# Minibinder mutations against aminodeoxychorismate lyase

Target, aminodeoxychorismate lyase: MNRRFALMIDPLAEGVDRSDYGDTLTAVDAAAPALSVGELSTQRGDGVFESIGVIDGHAQEVVPHLERLAHSAQLCDLPAPNLAQWRQAIDQAASRCADGEAVIKLILSRGVEHGPTPTAWVTAAPASDFSRMRAEGVRVVTLDRGYDLGAAERAPWLLLGAKTLSYAVNMAALREAHRRGADDAIFLSSDGFVLEAPTASLILRFGDRFVTPAPTGGILHGTTQLSVYEHLSARGFVVGYERIPASDLPRADAAWLVSSVRLAAAITAIDGASLPVDQVLTDELNAYLLSPRD

Starting minibinder: MSLERLKGLPPSDEAAEAVLRALLNPPEPEVPEGLTPDERALFWRVFKRGVYRPFDEETIEKARELMRRDWEEIRR

The predicted pose of the binder on its target:
């Protein structure tokens, strides 16, 4: 059964307050052409996005995702989204999701080149099957990202920390990991610190302490990483942010890639060197992440 | 103390103020020492609400209501 759904949004200014935004939301055939060839999202990657996990029709963590969409838009000098309008679009998309795991994507584009308005839409589709990665983990390689930890402050036009559509480098990194016989990658700064994966945040365990790379180093501040930190804190663990030297990676007692759709995948090896795996805790994290969360 | 005894209890005044302060200054969270595990979980839930778009002081009173609901959910 085709469960793909697409909803075009006629974007309203941030301050427009309505009880119903329905006349600004238009369902379209997800398989039909819906964008101009002059669309800057496709021509230049000039737009921002969010991916929201949907579990049995429940859209997970909608408010943090919407606030991050607005943050990414601000960093790219896009118009601030009307979050109530986008919330209604998400609710409509979620109502079309069958039971099981689905993904809602939010897209806010600069629009058609030389045009007066942004292009905006949401899609809903079944999620890929990540059960194997959650159960068996992933092998990763380390790749140099090409900038030091100070680059985001020094060169804000790099848009480090914005979730832009300009993903060619991330996809090339994943292809390089696959060529080396791994499943994924971890980016390192040129001055030797751990950053993030192409589509996920990294969490490391050292004893009873869990750490993730600090977002001030020019990486995305992950919504799923924050949810994992809430859970780990409720279980009595110490969690925090650090500048993590790459030389610390082989010493981790456990490590995970975490993201909104794959959820938690244990890292089984880094650059061919095995790491310990805590599959009991991994299963616990995924049970939590699959539960309804707001 | 058992989890049943924690049901319905508010966080300490110190923890509540530290948690609300996270909404004002998200890029560098300062997790207070001495929080219980449930209070630390509340801290991260509240921080997540404000990390991308911090609340201003004008809206902080609404945040107290949200924090109460978050606290009830965390303890379940």
């Amino acid at each position: 059964m085709n469960r793909r759904f697409a909803l075009m949004i006629d974007p309203l200014a941030e301050g427009v307050d309505r009880s119903d935004y329905g006349d600004t939301l238009t369902a379209v055939d997800a398989a039909a052409p819906a964008l101009s060839v002059g669309e800057l999202s496709t021509q230049r990657g000039d737009g921002v996005f969010e991916s929201i996990g949907v579990i049995d029709g429940h859209a997970q963590e909608v408010v943090p995702h919407l606030e991050r969409l607005a943050h990414s838009a601000q960093l790219c000098d896009l118009p601030a989204p009307n979050l109530a309008q986008w919330r209604q679009a998400i609710d409509q998309a979620a109502s079309r999701c069958a039971d099981g795991e689905a993904v809602i994507k939010l897209i806010l584009s600069r629009g058609v080149e030389h045009g007066p308005t942004p292009t905006a839409w949401v899609t809903a589709a079944p999620a890929s099957d990540f059960s194997r990665m959650r159960a068996e983990g992933v092998r990763v390689v380390t790749l140099d990202r090409g900038y030091d930890l100070g680059a985001a402050e020094r060169a804000p036009w790099l848009l480090l920390g914005a979730k832009t559509l300009s993903y060619a480098v991330n996809m090339a990194a994943l292809r390089e990991a696959h060529r080396r016989g791994a499943d994924d990658a971890i980016f390192l700064s040129s001055d030797g610190f751990v950053l993030e994966a192409p589509t996920a945040s990294l969490i490391l365990r050292f004893g009873d302490r869990f750490v993730t790379p600090a977002p001030t180093g020019g990486i995305l501040h992950g919504t799923t990483q924050l949810s994992v930190y809430e859970h780990l804190s409720a279980r009595g663990f110490v969690v925090g942010y650090e500048r993590i030297p790459a030389s610390d990676l082989p010493r981790a007692d456990a490590a995970w890639l975490v993201s909104s759709v794959r959820l938690a995948a244990a890292i089984t090896a880094i650059d061919g060197a095995s790491l310990p795996v805590d599959q009991v805790l991994t299963d616990e994290l995924n049970a939590y992440l699959l539960s309804p969360r707001d | 103390m058992s989890l049943e005894r924690l049901k319905g209890l508010p966080p300490s005044d110190e923890a509540a103020e530290a948690v609300l302060r996270a909404l004002l200054n998200p890029p560098e969270p300062e997790v207070p020492e001495g929080l219980t595990p449930d209070e630390r979980a509340l801290f991260w839930r509240v921080f997540k609400r404000g990390v991308y778009r911090p609340f201003d002081e004008e809206t902080i009173e609404k945040a107290r209501e949200l924090m109460r609901r978050d606290w009830e959910e965390i303890r379940r």

All structures and binding outcomes here are computed predictions, not measurements.

## Trial 1: D38→E/G50→L

Problem: Does the binder double mutation D38→E/G50→L damage predicted binding?

Solution: It doesn't; predicted binding improves, and both mutations join the parent sequence. In helix 2, D38 only grazed target A234, and neither E38 nor either residue at position 50 holds a steady contact. Elsewhere, binder P27 gains packing on target T216 and binder R49 hydrogen-bonds to the target D294 backbone, while binder R53 loses its salt bridge to target E14. The benefit may be indirect, and neither mutation can be credited alone.

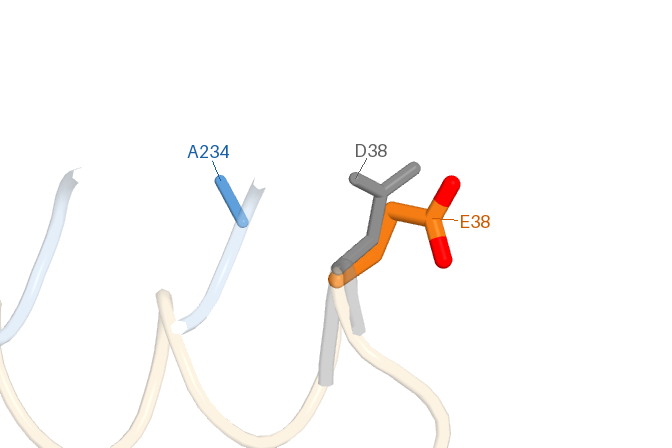
D38→E near target A234, with the old side chain gray, the new one orange and target residues blue. In every panel, a dashed line is a polar contact in that particular model; only those that persist from model to model count as bonds in the text.

## Trial 2: Y52→G

Problem: Does the Y52→G variant outperform the parent sequence?

Solution: No, they are predicted to bind alike, so the parent sequence stays. The loop tyrosine lay against target P64, E67, R68, H71, H221 and T223 and hydrogen-bonded to the H221 backbone. Glycine merely brushes E67 and H71, and binder K48 stops packing on target E61. The contacts don't explain why this costs so little.

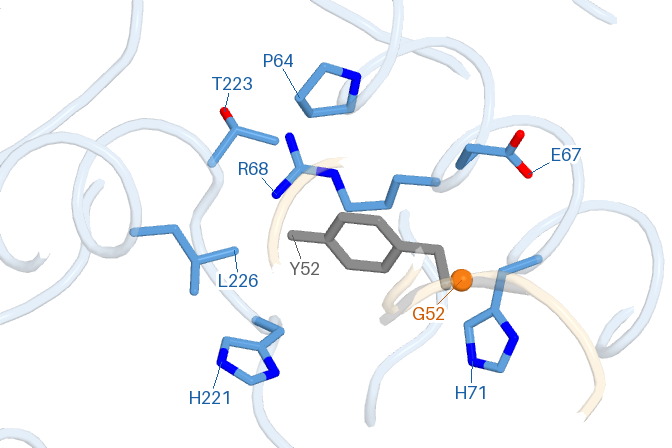
Y52→G with target P64, E67, R68, H71, H221 and T223.

## Trial 3: P26→I

Problem: If P26→I were adopted, would it be worth keeping?

Solution: No, predicted binding declines. Neither residue at this loop position steadily touches the target. Proline's rigid ring may help shape the loop, though the contacts offer no explanation.

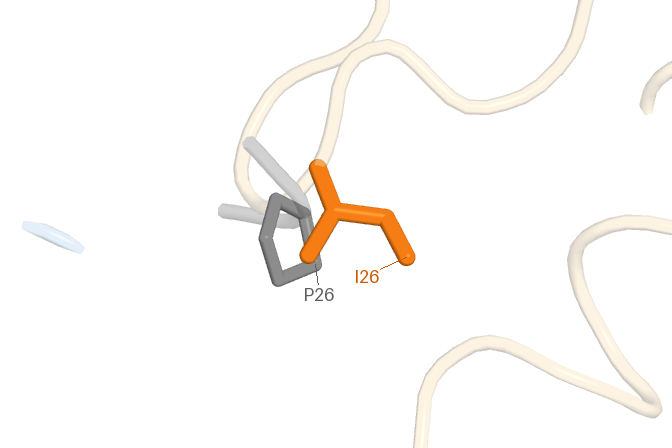
P26→I, with no target residue near enough to draw.

## Trial 4: K48→D

Problem: How does binding shift, if at all, with K48→D?

Solution: Predicted binding shifts sharply downward. From helix 2, lysine formed salt bridges with target E61 and E230, hydrogen-bonded to S227 and packed against E61, P64 and L226. The aspartate variant cannot be placed reliably on the target, plausibly because the two glutamates repel its negative charge.

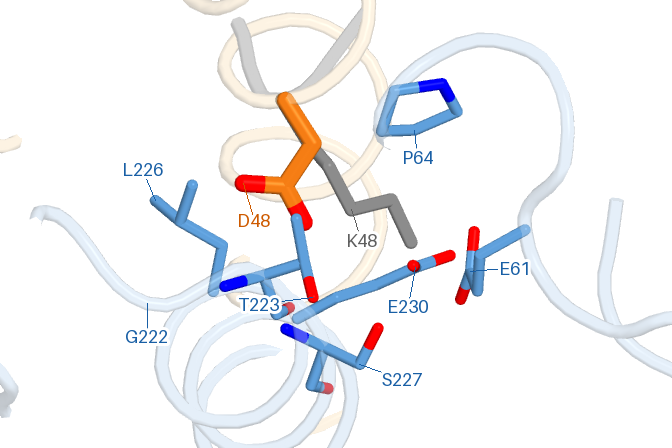
K48→D laid onto the parent sequence's pose, with target E61, P64, L226, S227 and E230.

## Trial 5: K48→N

Problem: Is K48→N a gain-of-affinity mutation?

Solution: No, it greatly reduces predicted affinity. Asparagine still touches target P64 and L226 but loses the salt bridges and the S227 hydrogen bond, and binder R53 stops packing against target E67. Since a neutral residue also fares badly, the site probably needs lysine's positive charge and reach.

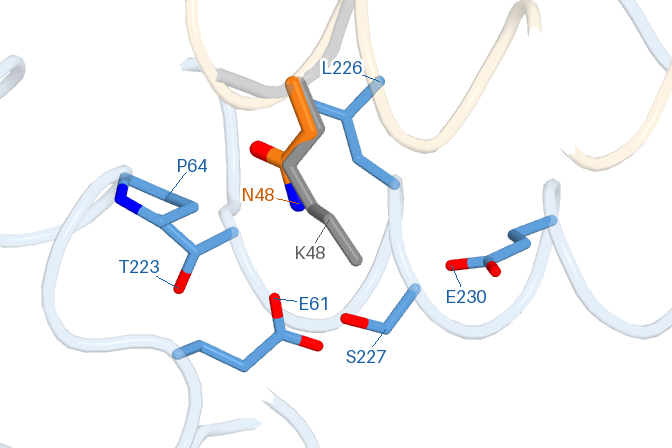
K48→N with target E61, P64, L226, S227 and E230.

## Trial 6: W44→V

Problem: Does W44→V damage binding to the target?

Solution: It does; predicted binding suffers badly. This helix 2 tryptophan spread across target L226, Y229, E230, V239 and Y241 and hydrogen-bonded to S233. Valine reaches only Y229 and E230. Binder R40 picks up target S233, but binder P27 loses target T216 and binder K48 loses its hydrogen bond to target S227. Valine seems too small to cover this largely hydrophobic patch.

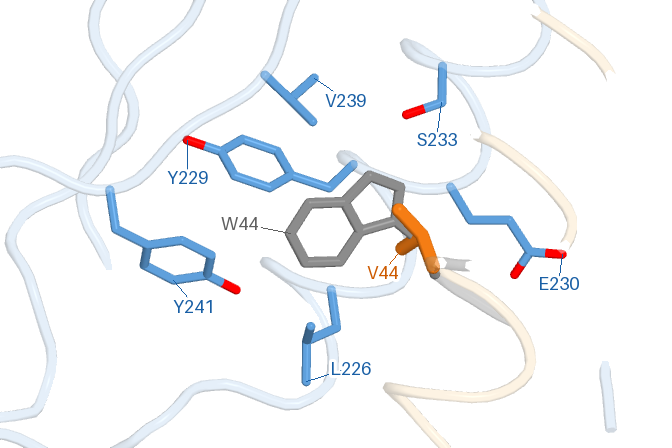
W44→V with target L226, Y229, E230, S233, V239 and Y241.

## Trial 7: R40→F

Problem: Does the R40→F variant outperform the parent sequence?

Solution: No, it is predicted to underperform by a wide margin. Arginine, in helix 2, only skimmed target S233, G236 and F237, yet phenylalanine leaves no dependable model of the complex. Such light contacts don't account for the loss.

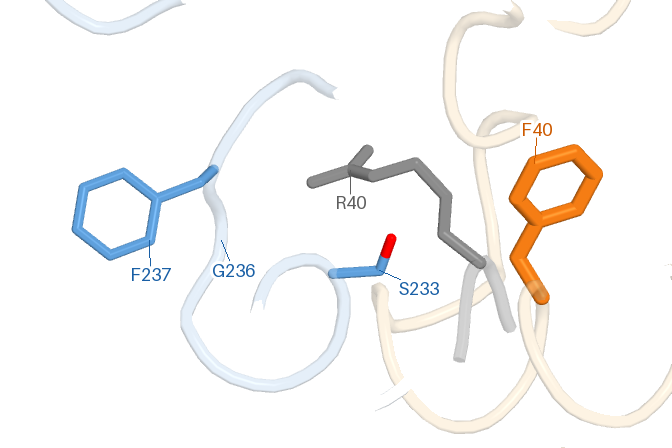
R40→F laid onto the parent sequence's pose, with target S233, G236 and F237.

## Trial 8: R45→L

Problem: If R45→L were adopted, would it be worth keeping?

Solution: No, modelled binding declines steeply. Leucine at this helix 2 position still rests against target E230 but cannot form arginine's salt bridge with it. Binder E28 gains contact with target Y241, while binder K48 comes near the like-charged target R293. The lost charge pairing is the likeliest cause.

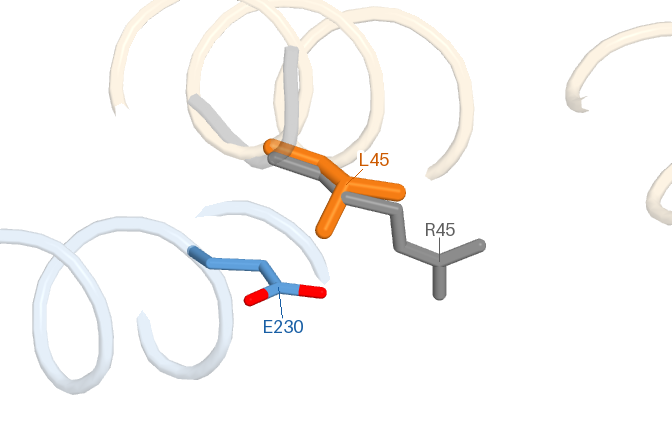
R45→L with target E230.

## Trial 9: P37→F

Problem: How does binding shift, if at all, with P37→F?

Solution: It shifts far downward in the prediction. Proline, early in helix 2, sat against target A234 and G236, whereas the variant has no reliable bound arrangement. A bulky ring may not fit there, or the helix may depend on proline's geometry.

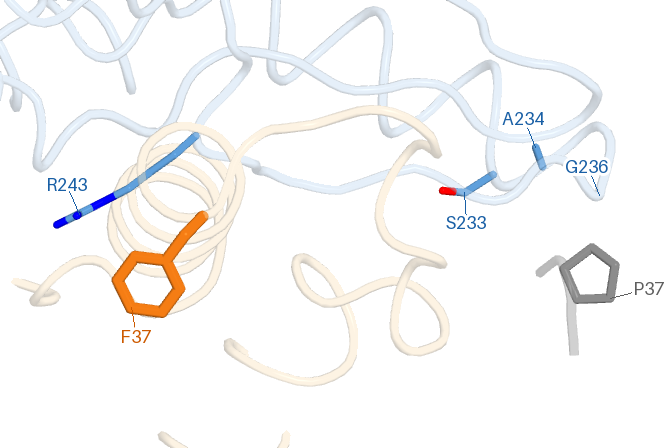
P37→F laid onto the parent sequence's pose, with target S233, A234, G236 and R243.

## Trial 10: P29→A

Problem: Is P29→A a gain-of-affinity mutation?

Solution: Yes, predicted affinity improves, and A29 enters the parent sequence. Alanine touches target Y241 from its loop, as proline did. Binder R40 gains packing on target S233, and binder Y52 on target L226. Meanwhile, binder E28 loses target A214 and its hydrogen bond to T216, and binder P37 loses target A234. This mixed exchange gives no clear reason, though a more flexible loop may settle better.

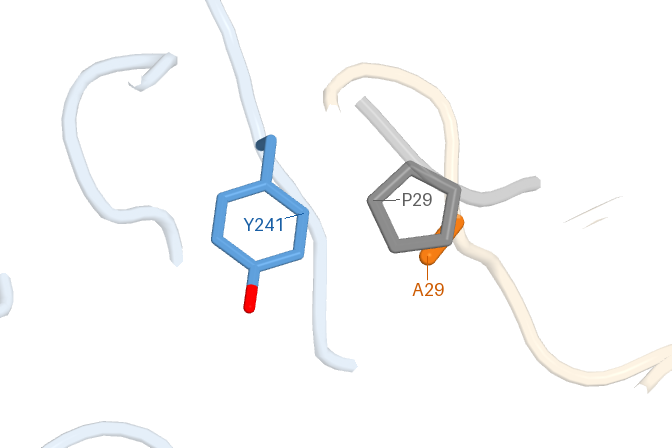
P29→A with target Y241.

## Trial 11: R45→K

Problem: Does R45→K damage binding to the target?

Solution: It doesn't; predicted binding is stable, and the parent sequence keeps arginine. Lysine preserves the salt bridge to target E230. Set beside the leucine result, this suggests that positive charge matters more here than arginine's particular shape.

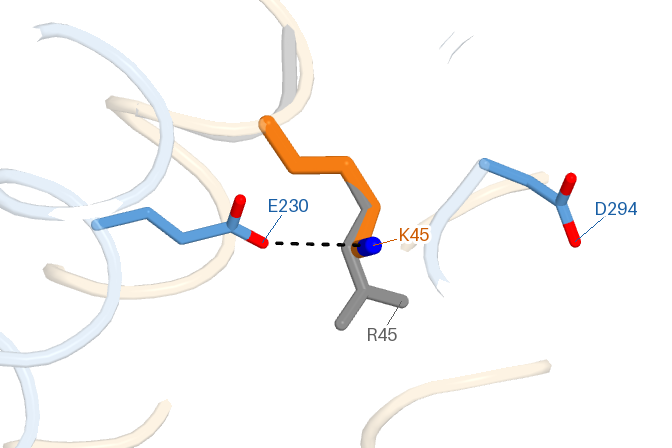
R45→K with target E230 and D294.

## Trial 12: V51→Y

Problem: Does the V51→Y variant outperform the parent sequence?

Solution: No, its predicted binding is far weaker. The loop valine hardly reached target H221 and L226, while tyrosine lies against P215, H221, L226 and Y241 and adds hydrogen bonds to H221 and Q225. Binder A29, V31 and E33 gain contacts too. However, binder W44 loses target L226 and Y241, and binder P27 loses target T216. Tyrosine appears to take over surface that the tryptophan uses better.

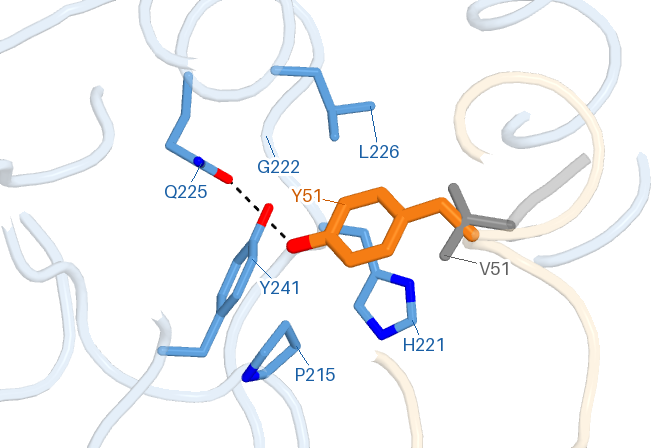
V51→Y with target P215, H221, Q225, L226 and Y241.

## Trial 13: P27→K

Problem: If P27→K were adopted, would it be worth keeping?

Solution: Yes, predicted binding improves, so the parent sequence takes K27. Proline in this loop touched target T216, and lysine reaches P215 as well. Binder E28, P37 and A41 gain packing on target T216, G236 and A234, respectively. Binder R40 and R49 lose packing on target S233 and V63, and binder Y52 loses a backbone hydrogen bond to target H71. Lysine forms no salt bridge, so broader packing may explain the gain.

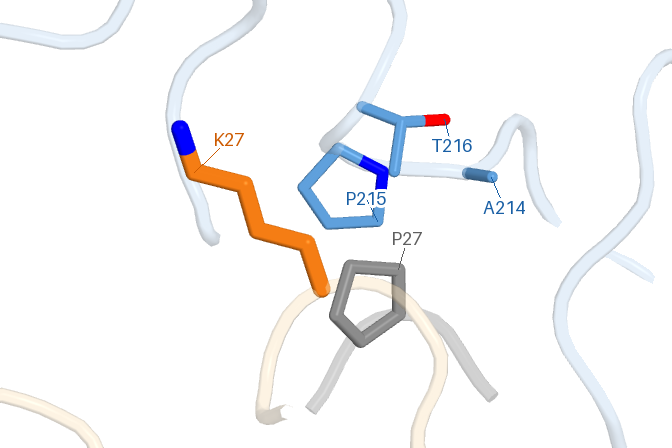
P27→K with target A214, P215 and T216.

## Trial 14: K27→T

Problem: How does binding shift, if at all, with K27→T?

Solution: Predicted binding doesn't shift appreciably, and K27 stays. Threonine keeps contact with target P215 and T216, although binder E28 loses target T216. This supports the inference that position 27 contributes through packing rather than charge.

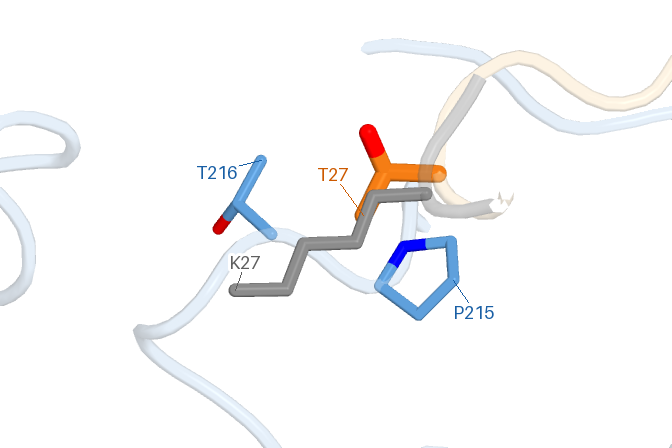
K27→T with target P215 and T216.

## What the target wants

The best design carries P27→K/P29→A/D38→E/G50→L. It is predicted to bind far better than the start, with a confidently modelled interface.

Its sequence: MSLERLKGLPPSDEAAEAVLRALLNPKEAEVPEGLTPEERALFWRVFKRLVYRPFDEETIEKARELMRRDWEEIRR

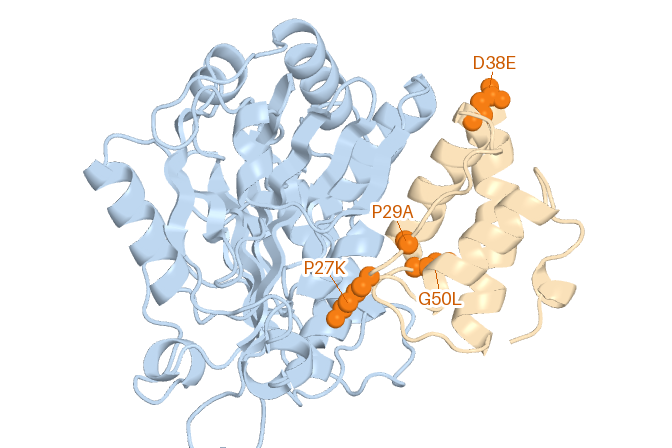
The final complex, with the target pale blue, the binder pale orange and side chains that differ from the start as orange spheres.

The predictions favor an interface carried by binder helix 2. They call for a large aromatic at 44, where tryptophan covers target L226, Y229, V239 and Y241, a lysine at 48 to bridge target E61 and E230, and arginine or lysine at 45 to pair with E230. In the preceding binder loop, they favor alanine over proline at 29 and a residue at 27 that touches both target P215 and T216, as lysine and threonine do.

They argue against removing the binder's positive charge at 45 or 48, shrinking W44, or placing bulky aromatics at 37, 40 or 51. Contacts alone are a poor guide to predicted binding: the well-connected binder Y52 gives way to glycine with little effect, while swapping binder P26, which has no steady contact, for isoleucine hurts.